An antibody Fv against a Shewanella DUF406 family protein

The starting design was an antibody Fv set against a DUF406 family protein from Shewanella, with its long CDR-H3 lying along an exposed strand of the target.

Target sequence: MIKQIKQQQGNVSDSCTECGSYVDIGAVVEAEDTILQLSFVGDDALLQAQSMQQVAQERFPDTKADIIDEDSAISLKLDFAFSVEKMIFQLENQL

Starting design: VH: EVQLVESGGGLVQPGGSLRLSCAASGFTIREKFIHWVRQAPGKGLEWVASIFPLYDIISYADSVKGRFTISADTSKNTAYLQMNSLRAEDTAVYYCARGRFRILYSEGSLYEWFAYWGQGTLVTVSS VL: DIQMTQSPSSLSASVGDRVTITCRASQSIGDNLAWYQQKPGKAPKLLIYSASTLQSGVPSRFSGSRSGTDFTLTISSLQPEDFATYYCQQNDGYTITFGQGTKVEIK

This is the structural model for those sequences.
Amino acid sequence: MIKQIKQQQGNVSDSCTECGSYVDIGAVVEAEDTILQLSFVGDDALLQAQSMQQVAQERFPDTKADIIDEDSAISLKLDFAFSVEKMIFQLENQL
Amino acid sequence: EVQLVESGGGLVQPGGSLRLSCAASGFTIREKFIHWVRQAPGKGLEWVASIFPLYDIISYADSVKGRFTISADTSKNTAYLQMNSLRAEDTAVYYCARGRFRILYSEGSLYEWFAYWGQGTLVTVSS
Amino acid sequence: DIQMTQSPSSLSASVGDRVTITCRASQSIGDNLAWYQQKPGKAPKLLIYSASTLQSGVPSRFSGSRSGTDFTLTISSLQPEDFATYYCQQNDGYTITFGQGTKVEIK
Repeated sequence: MIKQIKQQQGNVSDSCTECGSYVDIGAVVEAEDTILQLSFVGDDALLQAQSMQQVAQERFPDTKADIIDEDSAISLKLDFAFSVEKMIFQLENQL
Repeated sequence: EVQLVESGGGLVQPGGSLRLSCAASGFTIREKFIHWVRQAPGKGLEWVASIFPLYDIISYADSVKGRFTISADTSKNTAYLQMNSLRAEDTAVYYCARGRFRILYSEGSLYEWFAYWGQGTLVTVSS
Repeated sequence: DIQMTQSPSSLSASVGDRVTITCRASQSIGDNLAWYQQKPGKAPKLLIYSASTLQSGVPSRFSGSRSGTDFTLTISSLQPEDFATYYCQQNDGYTITFGQGTKVEIK
């Protein structure tokens, strides 16, 4: 089951059109602030969560990702290797 | 309120066929695992089949492969189990269950558990 | 295929007793194990998922733990409503397997 889900996931990888946007360096980045938790609702919530997970791991390959079915929503937890990666990801993806 | 209602159980002769339905309400089945689990009288639980309708991912227990077919109609919010070539050992209460899941990408793992269960429908295969 | 060995098959206990039920997996499954309670004539009810996470609405006297491939369900102080049959369940990514069950009876 997991391998089939991963195979279907490859079909949603082309969602980021503005990756690489630059960020104002004035923001303070906490060294231990590496967790980004996102919630997706609606009939394509899993597809959206998987697309975001793929964007994160393609941009920052060491990022850990968990998707959890929360009944009324799909939760995506991203654990970046460094807090600066989380900050860059959020800014590049308007989060 | 999440509900699962099984129907279509009954008495059937060996070699016969029967179609079970699992009507879901309170949620949409498209992005959920739907499972069939059976329990023979006085016996334990046995997983039968699963479907994930979004990707049409289907799995069967070895004991039913080639004889049973799981399907889903998302427009009716209903899953089905078509049971062919029935045998006496298929006699059981058949439960429909909705799974929750967790995908752990770093481990390549899928965790599943059966969060909601219907009340079951009895299938009796007897001469 | 992963085999689940659940033990004991039955036990007798009194209200207030601490009860322990074990499932052993034939291979490593990480924390991918759930526990269910079933009363006669009723559907199973989820107690614990991911080896140790308590399902919402389940009393805190229920707990789960893992040591390697050994999984334990514990009822810290048995109550009259806890007399039931308990099942563990695993998923190996291809198939799903239940333990054979443990019937908890009044002593």

The structures and binding outcomes described here are all predictions, with no affinity measurements behind them. HC and LC mark the binder's heavy and light chains, and numbering is sequential along each chain rather than by an antibody scheme.

HC F101, I103 and Y105 made backbone hydrogen bonds with target D69, I67 and A65, respectively. Basic HC residues K32, R98, R100 and R102 faced the acidic stretch from target D66 to D71. CDR-H1 and CDR-H2 met the helix bearing target L46, L47 and Q50, while LC G93 and Y94 touched the target's N-terminus.

The first mutant, HC Y105V in CDR-H3, was predicted to bind more weakly than the starting design. Valine kept the backbone bond to target A65 and the packing against Q53, A65 and I67, but lost tyrosine's contact and hydrogen bond with target Q9. Its shorter reach probably accounted for the cost, and the starting design remained the current lead.

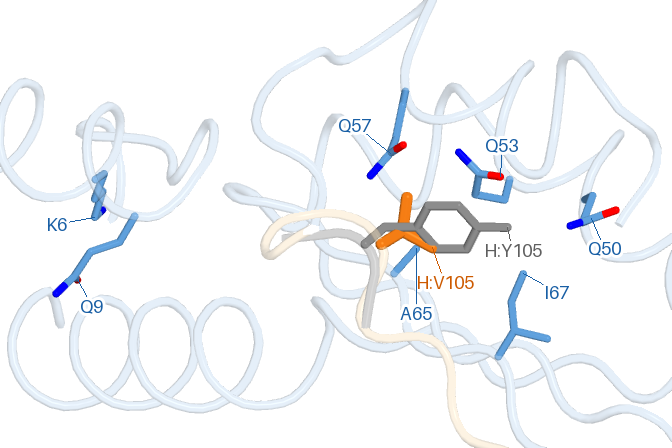
HC Y105V near target Q9, Q53, A65 and I67, with the old side chain gray, the new one orange and target residues blue. Each close-up shows one of several predicted models, with close polar atoms joined by dashes; the discussion ignores those that don't recur across predictions.

HC F33Y, in CDR-H1, also lowered predicted binding and was dropped. Phenylalanine had rested against target M1. Tyrosine kept that contact, hydrogen-bonded to the M1 backbone and reached target I5, so the contacts alone did not explain the loss.

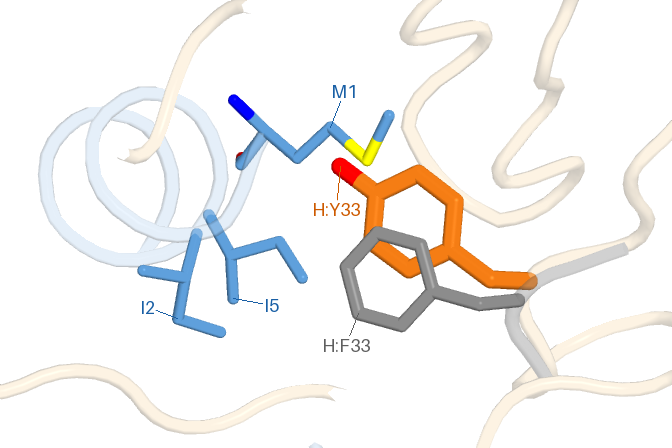
HC F33Y beside target M1, I2 and I5.

With HC F101Y in CDR-H3, the Fv was predicted to bind more tightly, and this mutant became the current lead. Both rings lay against target L46 and D69, and the backbone bond to D69 persisted. The added hydroxyl had no evident partner, leaving the source of the gain unclear.

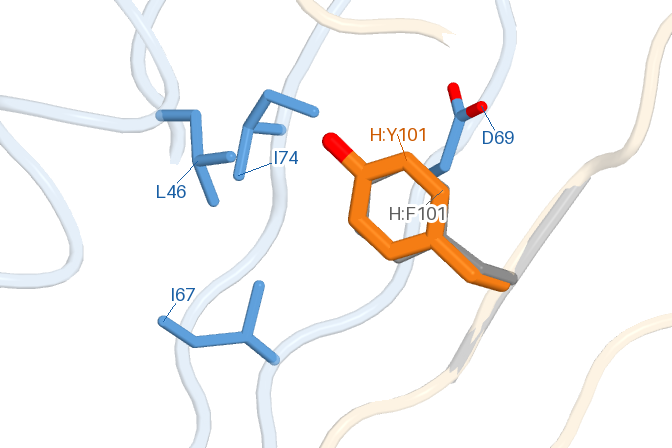
HC F101Y among target L46, I67, D69 and I74.

HC I103H was predicted to bind far more weakly than the current lead. Isoleucine had packed against target I67 while their backbones paired, whereas the mutant could not be placed reliably on the target. A polar imidazole was probably a poor match for this hydrophobic spot.

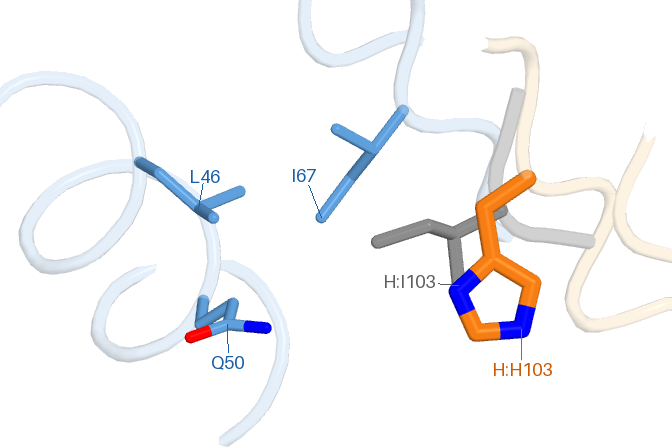
HC I103H near target L46, Q50 and I67.

Predicted binding also fell steeply with HC K32L in CDR-H1. Lysine had formed a salt bridge with target D69 and a hydrogen bond to the D71 backbone. Leucine's side chain can do neither, and no dependable pose emerged, suggesting that this acidic patch needed the positive charge.

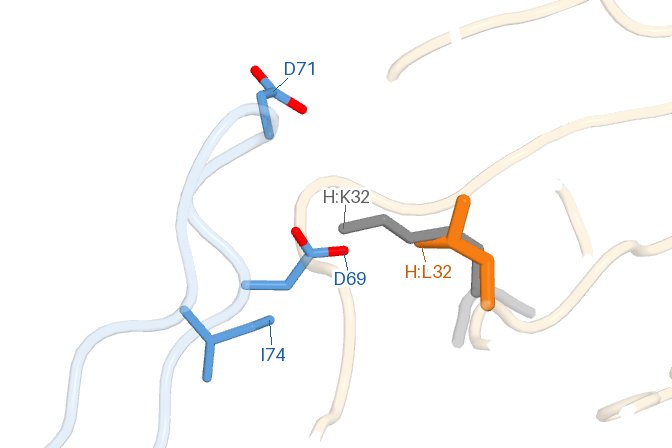
HC K32L laid onto the earlier pose, near target D69, D71 and I74.

A mutant combining HC Y55H, R102V and Y105M was predicted to bind much more weakly. In the current lead, both tyrosines hydrogen-bonded to target Q50, and HC R102 formed a salt bridge with target D66. The mutant's placement was too uncertain to read new contacts, and no single substitution could be blamed.

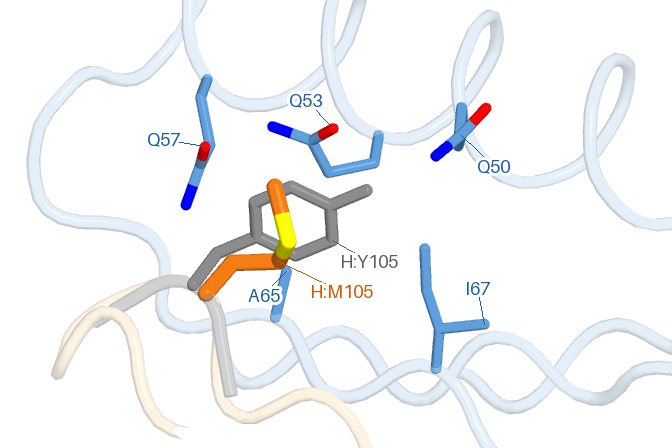
HC Y105M near target Q50, Q53, A65 and I67.

Together, HC I103L, L104G and Y116W weakened predicted binding. HC L103 kept the backbone bond to target I67 but lost the packing, HC G104 gave up most of the contact with target D66, and HC W116 touched target D71 without tyrosine's hydrogen bond. Elsewhere, HC T28 and Y105 gained contacts with target D43 and K64, but HC R100 lost its bonds to target D69 and E70, and HC Y105 its bond to Q50. The losses apparently outweighed the gains.

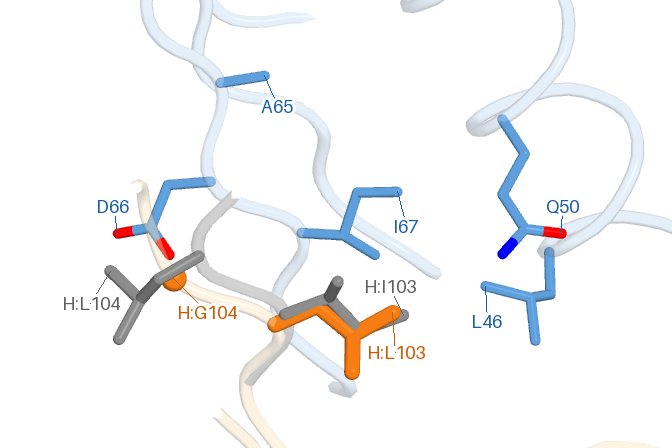
HC I103L and L104G along target A65, D66 and I67.

HC R100K left predicted binding about the same and was not adopted. Arginine had formed salt bridges with target E70 and D71 and bonded to the D69 backbone. Lysine kept only the D71 bridge and packing on D69, which suggested that a positive charge here could suffice without arginine's wider bonding.

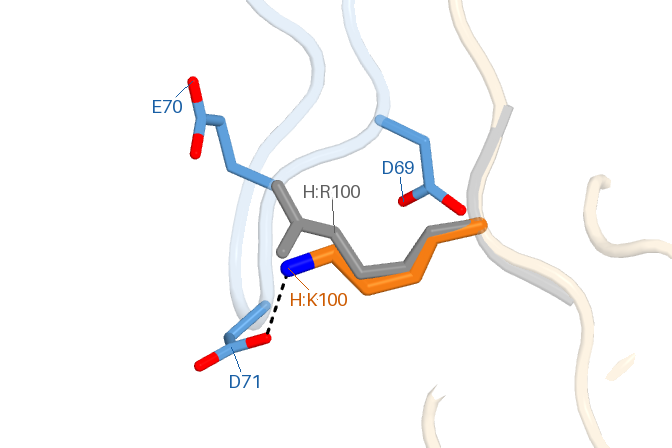
HC R100K near target D69, E70 and D71, with the old binder laid onto the new pose.

HC R102I likewise made little difference to predicted binding, and the current lead stood. Isoleucine gave up the salt bridge with target D66 but still lay against target I68. The bridge therefore seemed dispensable, as solvent-exposed ion pairs often are.

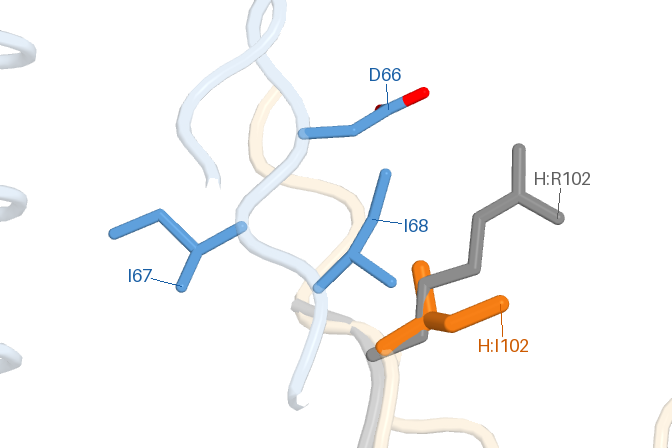
HC R102I beside target D66, I67 and I68.

The pairing of HC L54M and Y105I was predicted to bind far more weakly. HC L54, in CDR-H2, had covered target L47, while HC Y105 had bonded to target Q50 and packed between helix and strand. Isoleucine lacks the hydroxyl and methionine is more flexible than leucine, but without a trustworthy pose the cause remained open.

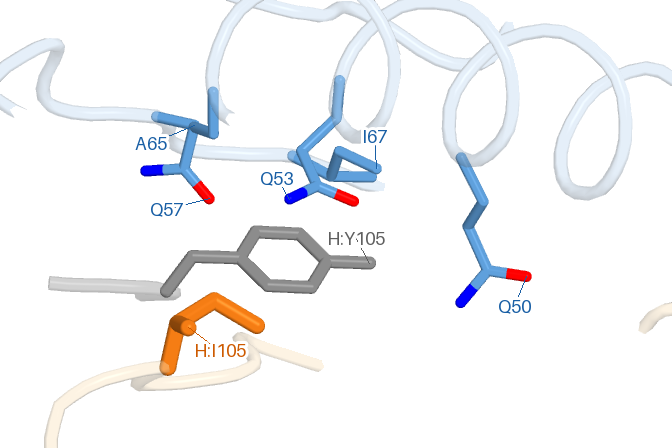
HC Y105I laid onto the earlier pose, near target Q50, Q53, A65 and I67.

HC E31Y, R102K and Y116F together brought a large drop in predicted binding. HC E31 had accepted hydrogen bonds from the backbone of target A45, L46 and L47, as carboxylates often do at the start of a helix. Tyrosine turned to target D43 instead. HC K102 lost the bridge to target D66, and HC F116 the hydrogen bond to D71. HC R30 and R98 also lost bonds to target D43 and D69, so the damage appeared widely spread.

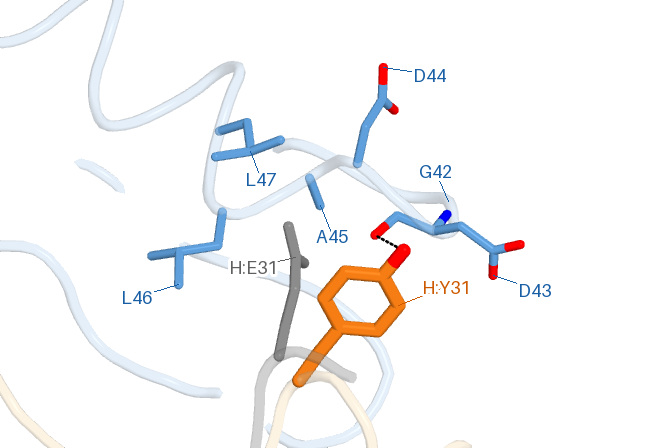
HC E31Y near target D43, D44, A45, L46 and L47.

The mutant carrying HC Y105V and S106N was predicted to bind more tightly and became the current lead. Valine lost the hydrogen bond to target Q50 but kept the packing and the backbone bond to A65. Where serine had only grazed the strand, asparagine bonded to target Q57 and the backbone of T63 and A65, and packed against K64. Since HC Y105V alone had hurt the starting design, this new network was a plausible source of the gain, although HC S106N was never tested alone.

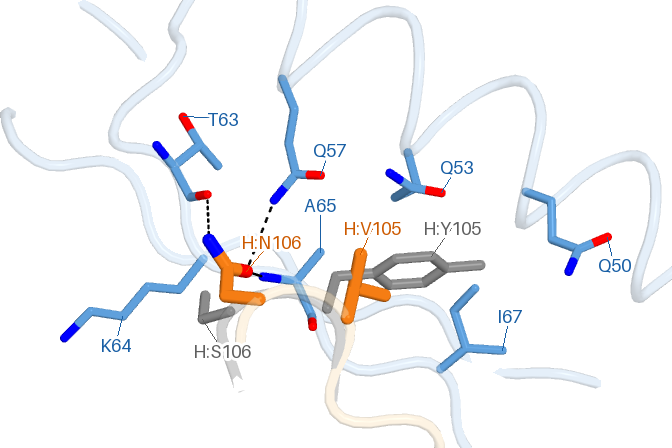
HC Y105V and S106N among target Q53, Q57, T63, K64 and A65.

HC L104W was predicted to bind much more weakly than this new lead. Leucine had only brushed target A65 and D66, yet tryptophan left the Fv without a credible pose. The bulky indole may have disturbed the loop where its neighbors paired with the strand.

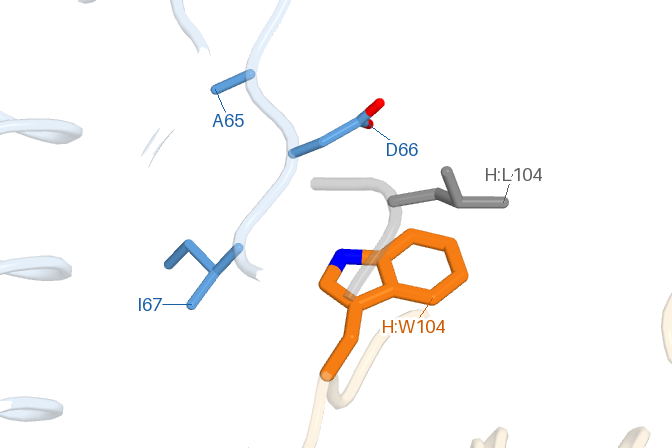
HC L104W laid onto the earlier pose, near target A65, D66 and I67.

Predicted binding was essentially unchanged by HC T28N in CDR-H1. Both threonine and asparagine made only glancing contact with target D43 at the rim of the interface, and threonine was retained.

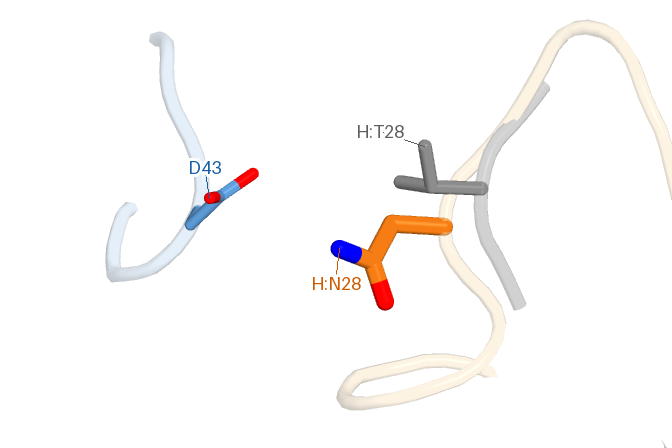
HC T28N beside target D43.

Combining HC E31I, Y55Q and R102I gave a mutant predicted to bind more tightly, which took over as the current lead. HC I31 traded the hydrogen bonds at the helix start for hydrophobic contact with target L46 and I74. HC Q55 lost tyrosine's packing on target L47 and bond to Q50, while HC I102 kept contact with target I68 without the D66 bridge. HC R102I had been neutral earlier, so the new packing at HC I31, perhaps helped by removing a negative charge near an acidic surface, was a reasonable but unproven explanation.

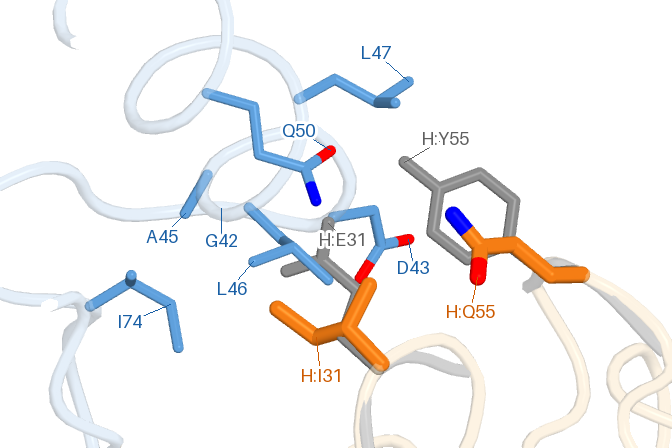
HC E31I and Y55Q near target L46, L47, Q50 and I74.

HC T28S, I31Y and I102L together were predicted to bind far more weakly. Serine lost the hydrogen bond that HC T28 now made to target D43, and tyrosine left target L46 and I74 for D43 and D44, while leucine still touched target I68. The pose shifted: HC Y101 gained contact with target L46, but HC R30, K32 and R100 lost bonds to target D44, D71 and E70, respectively. Tyrosine may have been too large for HC position 31, although it was never tested alone.

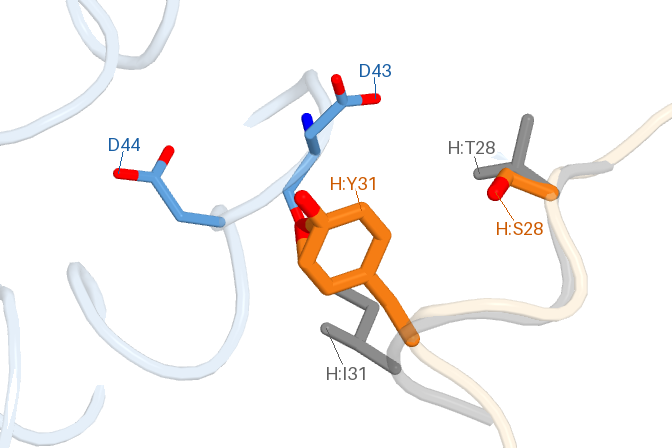
HC I31Y and T28S near target D43 and D44, with the old binder laid onto the new pose.

The best design overall carried HC E31I, Y55Q, F101Y, R102I, Y105V and S106N. It was predicted to bind far more tightly than the starting design, with a confidently modelled interface made by the heavy chain.

Final design: VH: EVQLVESGGGLVQPGGSLRLSCAASGFTIRIKFIHWVRQAPGKGLEWVASIFPLQDIISYADSVKGRFTISADTSKNTAYLQMNSLRAEDTAVYYCARGRYIILVNEGSLYEWFAYWGQGTLVTVSS VL: DIQMTQSPSSLSASVGDRVTITCRASQSIGDNLAWYQQKPGKAPKLLIYSASTLQSGVPSRFSGSRSGTDFTLTISSLQPEDFATYYCQQNDGYTITFGQGTKVEIK

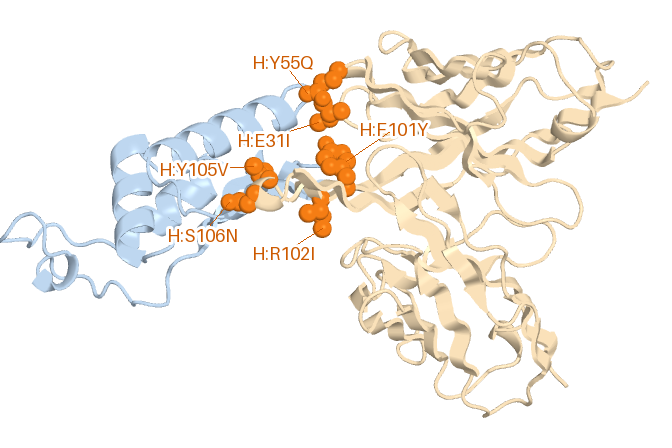
The final complex, with the target pale blue, the binder pale orange and side chains that differ from the start shown as orange spheres.

For this target, the predictions favored a CDR-H3 whose backbone paired with target A65, I67 and D69. Along it they favored tyrosine at HC 101, isoleucine at HC 103, and valine at HC 105 when accompanied by asparagine at HC 106. The acidic loop around target D69 to D71 was best met by positive charges at HC 32, 98 and 100, with HC Y116 donating a hydrogen bond, whereas HC 102 needed no charge. Hydrophobic HC I31, F52 and L54 covered target L46, L47 and I74.

The predictions argued against leucine at HC 32, histidine at HC 103, tryptophan at HC 104 and tyrosine at HC 33, and less certainly against tyrosine at HC 31. They favored polar groups with well-placed partners and hydrophobic side chains that fitted without displacing the paired strands.